The target was the blue light- and temperature-regulated antirepressor YcgF from Verrucomicrobiota.

Target sequence: MSLVRLLYVSHLAKGCGPDELGKILEVSRRNNRKNGVTGALCYSARGFLQCLEGPAAAVNQLYRTIARDDRHLDVTLLDYADIQTRAFGDWSMAYVREDEIDRKILKRIRGAESFDPFDMAAGEAMDLLKEVVRERKEFLARQQAASED

Starting minibinder sequence: GKEERDAKKIRDLMLMMNYLEMLQKEAEERGFSKEKIDRMMEKLEKRNGITDPSVLEKVRRNREEVFKELAAQ

Modelled complex:
């Protein structure tokens, strides 16, 4: 079974507030677990950046569903490739907000201190997602250790 | 304002979902079956409501209770 990675950007429709976003993310998490899809999503007011990894049939069907969902606007594919190893295999979906991104990481990867998903090359976007997910995992591990004291 | 309240809700939602992913991964590492893990994750999502940050803190504090319940299934 072929393993693929898909990287895309989009805008969230203006009428989609936190409650509607929560429903989207909850359903997406459950479906991803069921279908063997993993990935990461970085969210900002300027747009979504999302990586999907999994069996080609599942990833392709999920992308078609996203592209038809009127809550996603301007859905734009950045990259699609066969892969041998998942970058985000521990996550049905990791979630990172723009304000959680270290500006030094942005400067190193993009040469700028702002996150603008529609102005990123695919390689930059993938490098950014890997760095921020690693830092998010480390943050949550520190929070868990502190609460056990 | 409303914009600040919405941003906080989104932040809390994403933190909670990431924490549930870490619990799921740990349960897999401990050797629990996918079926038991899926049932437990569904219970946690329904019982707690995704947007309630006080519930997230309870789940973090009671991590070992989650694993005891998994073992009892």
């Amino acid at each position: 079974m072929s393993l693929v990675r898909l990287l895309y950007v989009s805008h969230l429709a203006k009428g989609c507030g936190p409650d509607e976003l929560g429903k989207i993310l909850e359903v997406s998490r459950r479906n991803n677990r069921k279908n063997g899809v993993t990935g990461a999503l970085c969210y900002s007011a300027r747009g979504f950046l999302q990586c999907l990894e999994g069996p080609a049939a599942a990833v392709n069907q999920l992308y078609r569903t996203i592209a038809r969902d009127d809550r996603h606007l301007d859905v734009t594919l950045l990259d699609y490739a066969d892969i041998q190893t998942r970058a985000f295999g521990d996550w049905s979906m990791a979630y990172v907000r723009e304000d959680e991104i270290d500006r030094k990481i942005l400067k190193r990867i993009r040469g700028a201190e702002s996150f603008d998903p529609f102005d990123m090359a695919a390689g930059e976007a993938m490098d950014l997602l890997k760095e921020v997910v690693r830092e998010r995992k480390e943050f949550l591990a520190r929070q868990q250790a502190a609460s056990e004291d | 304002g409303k914009e600040e309240r919405d941003a906080k809700k989104i932040r809390d939602l994403m933190l909670m979902m990431n924490y549930l992913e870490m619990l799921q991964k740990e349960a897999e590492e401990r050797g629990f079956s996918k079926e038991k893990i899926d049932r437990m994750m569904e219970k946690l999502e329904k019982r707690n409501g995704i947007t309630d940050p006080s519930v997230l803190e309870k789940v973090r504090r009671n991590r070992e209770e989650v694993f005891k319940e998994l073992a009892a299934q």

All structures and effects on binding described here were predicted computationally, not measured.

The first variant was L20I, in binder helix 1, where the leucine only grazed target R29. With L20I, the binder was predicted to rank alongside the starting design, which remained the current lead. Isoleucine grazed the same arginine, so exchanging similar hydrophobic side chains at this marginal contact probably mattered little.

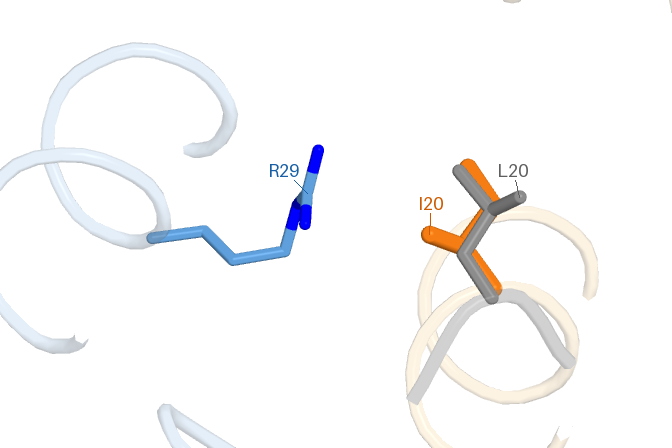
L20I beside target R29, with the old side chain in gray, the new one in orange and target residues in blue. Throughout, dashed lines are the polar contacts of just the one model drawn; the text follows the consensus of the predictions, so the two can differ.

D6Q/E45L replaced a helix 1 aspartate resting against target P18 and a helix 2 glutamate that formed a salt bridge with target R29, close to the like charge of target E26. Edited this way, the binder was expected to bind far less strongly. It could not be placed reliably on the target. Losing the salt bridge may have contributed, but neither replacement was tested alone.

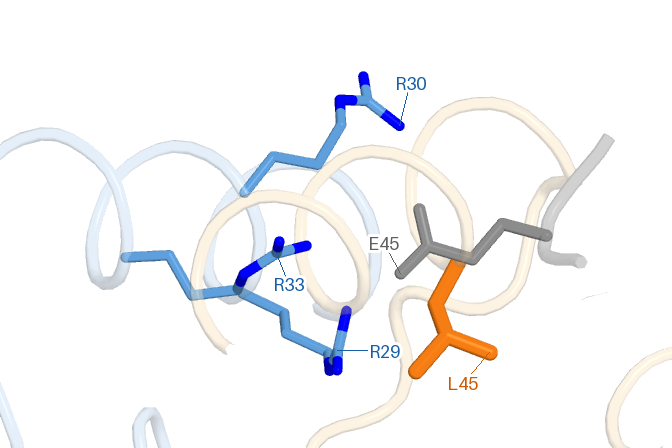
E45L near target R29, R30 and R33, with the variant laid onto the earlier design's pose.

E21D shortened a helix 1 glutamate that paired with target R29, lay against W91 and S92, and hydrogen-bonded to the S92 backbone. The replacement greatly enhanced predicted affinity, and this variant became the current lead. Aspartate kept the salt bridge and backbone bond while adding hydrogen bonds to the target's M93 backbone and S92 side chain. Being one methylene shorter, it probably held its carboxylate at a better distance from this loop.

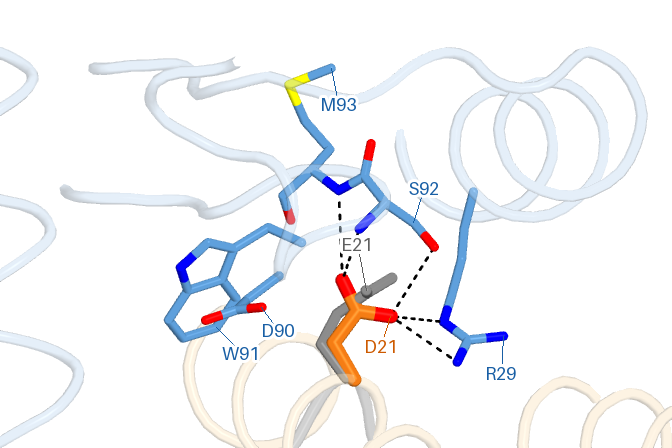
E21D with target R29, D90, W91, S92 and M93.

L15I/Y19F altered two helix 1 residues: L15 touched target F139, and Y19 touched target L140 and Q144. Compared with the current lead, this variant ranked lower for predicted binding. The binder shifted, I15 only brushed target R136 and L140, and F19 kept L140 but lost Q144. Either isoleucine's different branching or the missing tyrosine hydroxyl could have loosened the fit against this target helix.

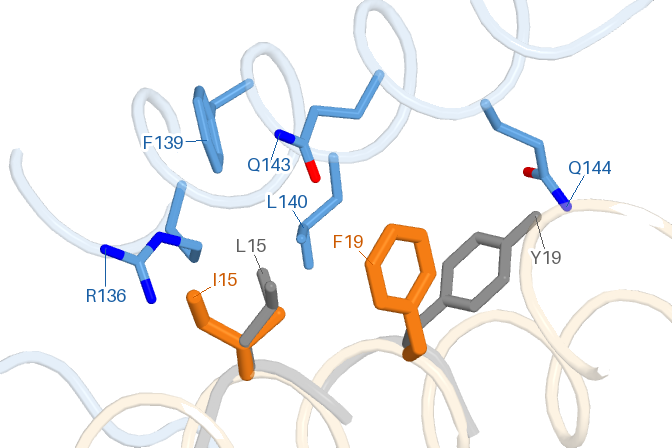
L15I/Y19F with target R136, F139, L140, Q143 and Q144.

A7V/E26H, also in helix 1, replaced an alanine at the fringe of target R97 and a glutamate hydrogen-bonded to target Q144. With these replacements, the binder was predicted to fall far below the current lead. V7 remained peripheral, H26 lost the hydrogen bond, and binder M17 and N18 lost their packing against target Y95. These losses may explain the drop, though the blame could not be assigned to either replacement.

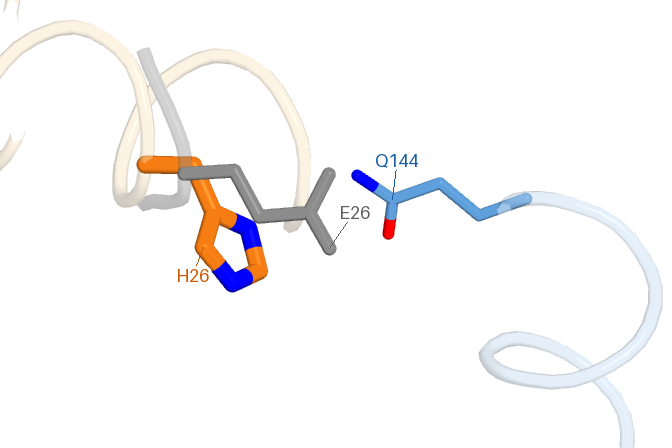
E26H beside target Q144.

R61F/V66Q changed helix 3, where R61 formed a salt bridge with target E26 and V66 lay just within reach of target R29. The edited binder was expected to bind much more weakly. No dependable binding arrangement emerged. Phenylalanine cannot supply the charge that complemented the target's glutamate, which was one possible cause, but V66Q may also have contributed.

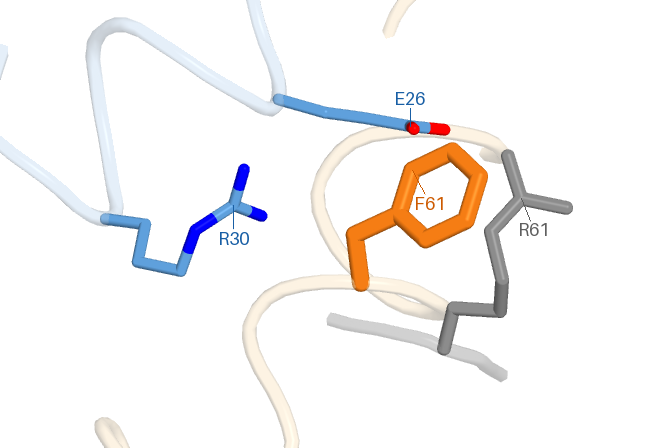
R61F near target E26 and R30, with the variant laid onto the earlier design's pose.

I10Y replaced a helix 1 isoleucine nestled against target P18, L21 and Y43. The replacement sharply reduced predicted affinity. Tyrosine kept P18 and L21 and reached target G17 and the C16 backbone, but lost Y43, while distant binder hydrogen bonds to target Q143 and Q144 disappeared. The ring was probably too large for this hydrophobic patch, and its new contacts did not compensate.

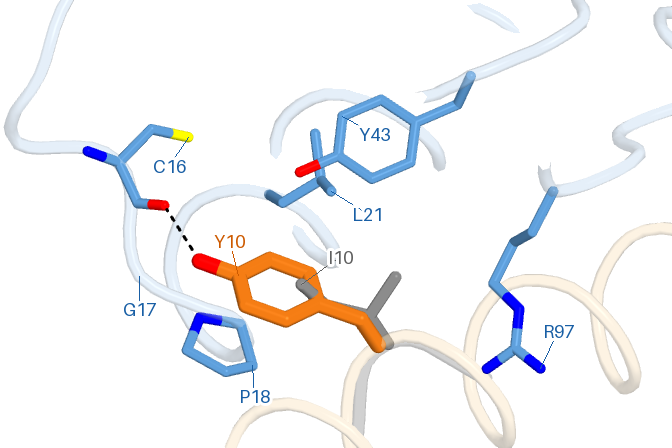
I10Y with target C16, G17, P18, L21, Y43 and R97.

Q24K/K43T replaced a helix 1 glutamine that hydrogen-bonded to target R29 and leaned on R33, together with a helix 2 lysine touching target S147. Against the current lead, this variant ranked far lower for predicted binding. Its position on the target was uncertain. A lysine facing two arginines would plausibly be repelled, although shortening binder residue 43 could also have mattered.

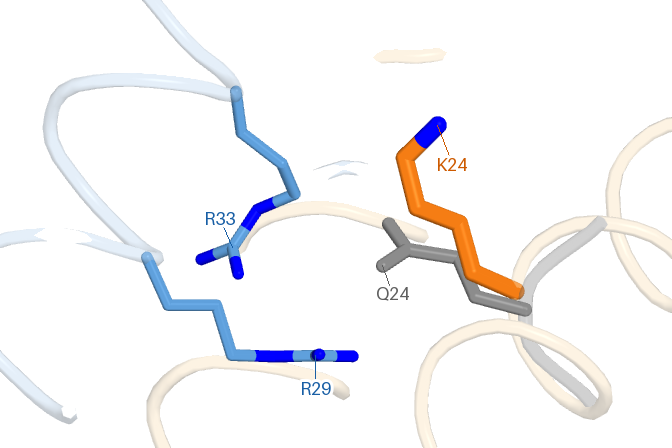
Q24K near target R29 and R33.

D21H/E65P removed the helix 1 aspartate linking target R29 to the loop at W91, S92 and M93, and a helix 3 glutamate that skimmed target R30. With both replacements, the binder was predicted to rank well below the current lead. Again, no reliable complex was obtained. Histidine lacks the aspartate's negative charge and proline tends to break helices, so either could have been responsible.

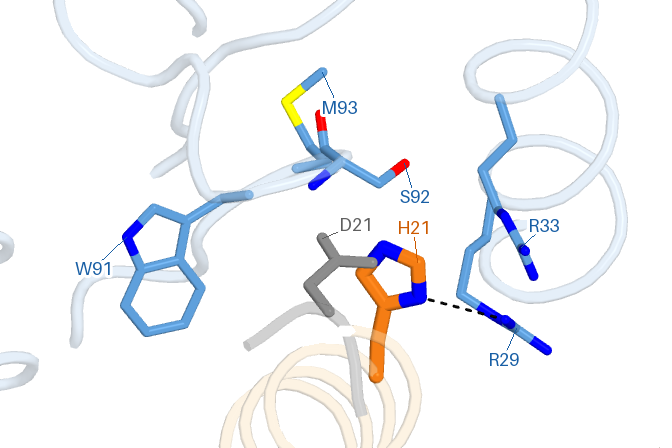
D21H with target R29, R33, W91, S92 and M93.

K9W replaced a helix 1 lysine lying against target P18. So edited, the binder was expected to bind less strongly. Tryptophan touched both P18 and G22 of the target, but the binder moved, losing the hydrogen bonds from its Q24 to target R29 and from its E26 to target Q144. The bulky ring seemed to gain local contact at the expense of the overall fit.

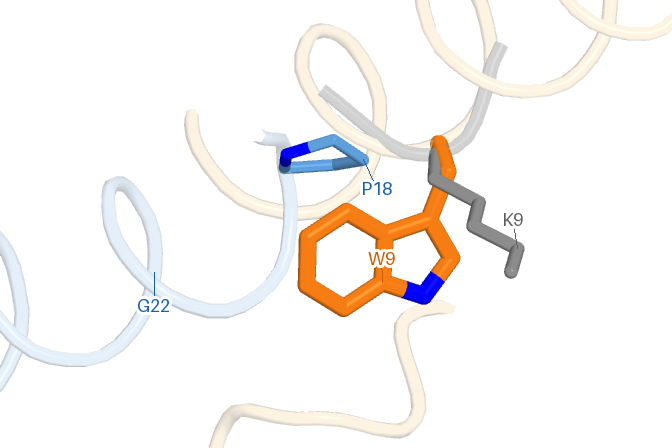
K9W beside target P18 and G22.

M17W enlarged a helix 1 methionine in contact with target Y95. The replacement greatly reduced predicted affinity. Tryptophan reached target G22, L25, E26 and R29 as well as Y95, yet the binder shifted, and its L20 and Q24 lost their contacts with R29. A rigid ring here probably acted as a wedge where flexible methionine had fitted.

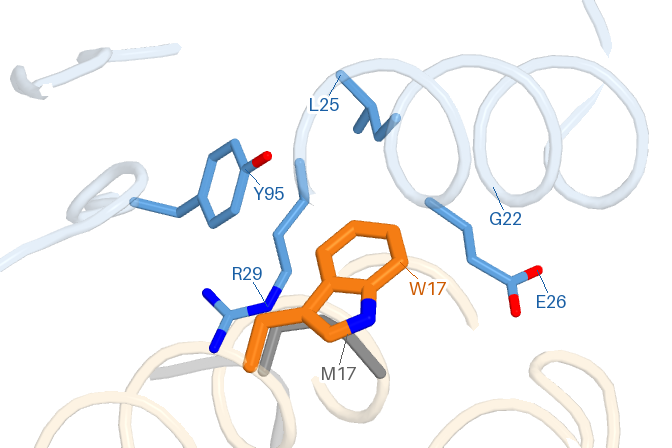
M17W with target G22, L25, E26, R29 and Y95.

L20V returned to a helix 1 leucine that, since E21D, had rested more fully against target R29. Relative to the current lead, this variant ranked lower for predicted binding. Valine scarcely reached R29, and binder Q24 lost its hydrogen bond to that arginine. Isoleucine had been tolerated in the starting design, so the smaller size of valine was a plausible cause, although the two backgrounds differed.

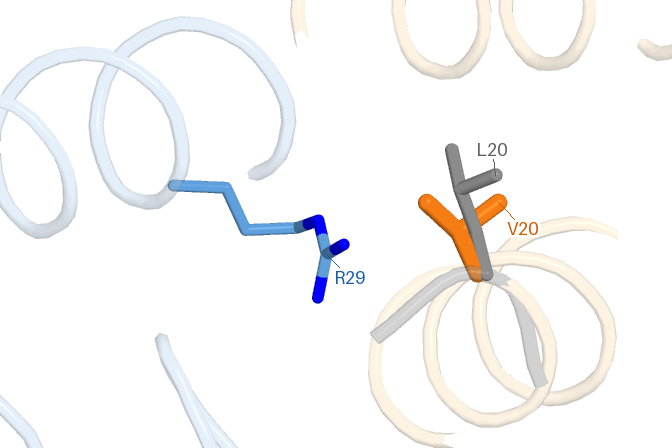
L20V beside target R29.

R11K/K58M changed a helix 1 arginine lying against the like-charged target R97, and a helix 3 lysine that paired with target D19 and touched G22 and E26. With this pair, the binder was predicted to rank above the current lead, and it took that place. K11 still faced R97, M58 gave up the salt bridge and only grazed G22, and binder M17 gained contact with target L25. These contacts did not clearly explain the gain, and neither replacement could be credited alone.

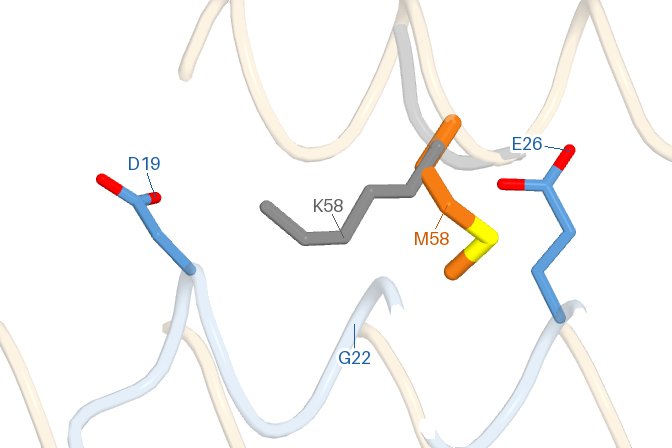
K58M with target D19, G22 and E26.

F32L/N62Q replaced a binder loop phenylalanine with no persistent target contact and a helix 3 asparagine touching target E26. This binder was expected to bind about as strongly as the current lead, and the replacements were not kept. L32 stayed clear of the target and Q62 still touched E26, consistent with conservative changes that left both roles intact.

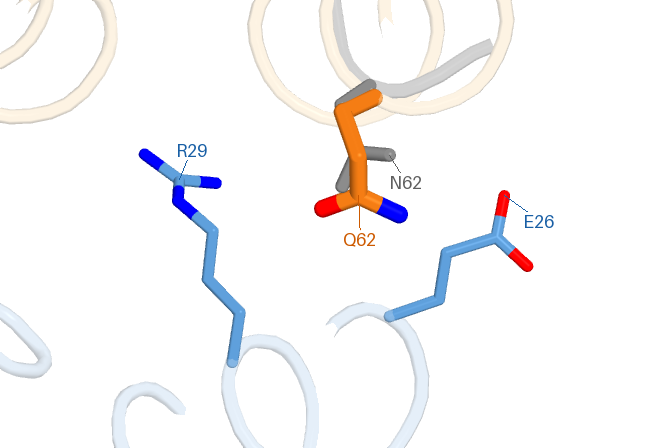
N62Q near target E26 and R29.

N18S/K25F altered helix 1, where N18 contacted target W91 and Y95 and hydrogen-bonded to the Y95 backbone, and K25 formed a salt bridge with target D90. Together, the replacements greatly reduced predicted affinity. Serine lost W91 and the backbone bond, bonding to target R136 instead, while phenylalanine spread over target R33, D90, W91 and S92 without the charge pairing. The added surface apparently could not replace those polar interactions, though the two effects were not separated.

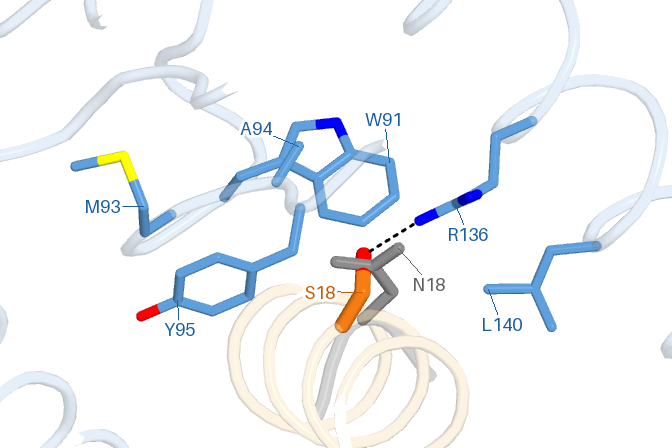
N18S with target W91, M93, A94, Y95, R136 and L140.

N48L/N62Q replaced a helix 2 asparagine hydrogen-bonded to target Q143, along with the helix 3 asparagine touching target E26. Measured against the current lead in the predictions, this variant ranked higher for binding and was kept. L48 lay against target F139 and Q143, Q62 retained its contact, and binder M22 gained contacts with target W91 and K137. Since N62Q had made little difference alongside F32L, hydrophobic contact from the leucine was the likelier source of the gain, though N48L was never tested alone.

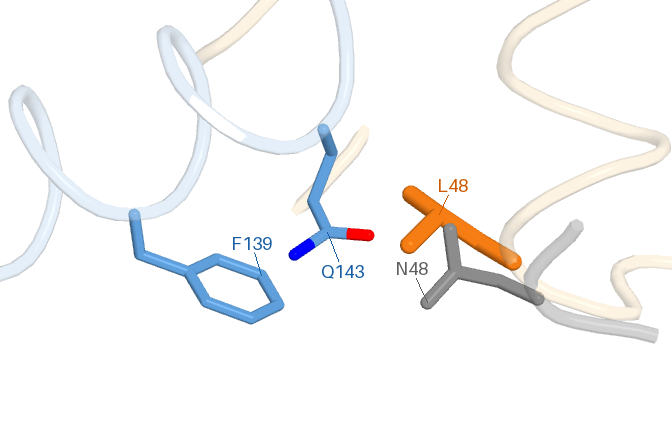
N48L beside target F139 and Q143.

The best design overall carried R11K/E21D/N48L/K58M/N62Q and was predicted to bind far better than the starting design, with a confidently modelled interface.

Final sequence: GKEERDAKKIKDLMLMMNYLDMLQKEAEERGFSKEKIDRMMEKLEKRLGITDPSVLEMVRRQREEVFKELAAQ

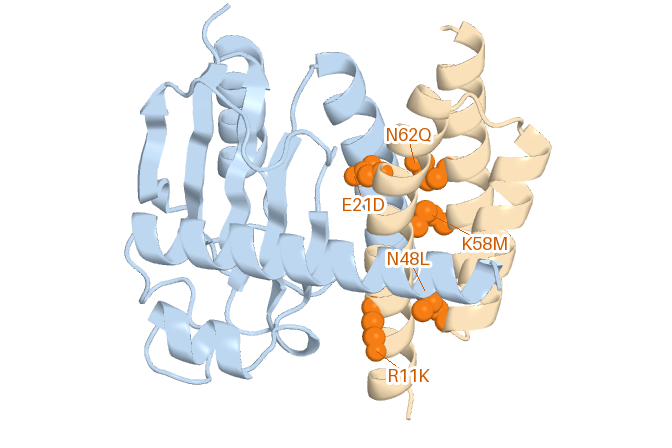
The whole final complex, with the target in pale blue, the binder in pale orange and side chains that differ from the start as orange spheres.

The predictions favored an interface carried by binder helix 1, with a short acidic residue at position 21 joining target R29 to the S92 and M93 loop. Around it, they favored keeping N18 at the target's Y95 backbone, Q24 at target R29 and R33, K25 at target D90 and Y19 against target L140 and Q144. The binder's E26 at target Q144 and its R61 at target E26 also stayed, although the evidence for all these supporting positions came from paired replacements.

For nonpolar contacts, the predictions favored moderately sized side chains on the binder: I10 against target P18 and L21, M17 against target L25 and Y95, L20 beside target R29, and probably L15 and L48 against target F139. They disfavored large aromatic rings at binder positions 9, 10 and 17, even when these touched more of the target, and shrinking position 20 to valine. More tentatively, they argued against positive charge facing target R29 and R33, and against proline in helix 3.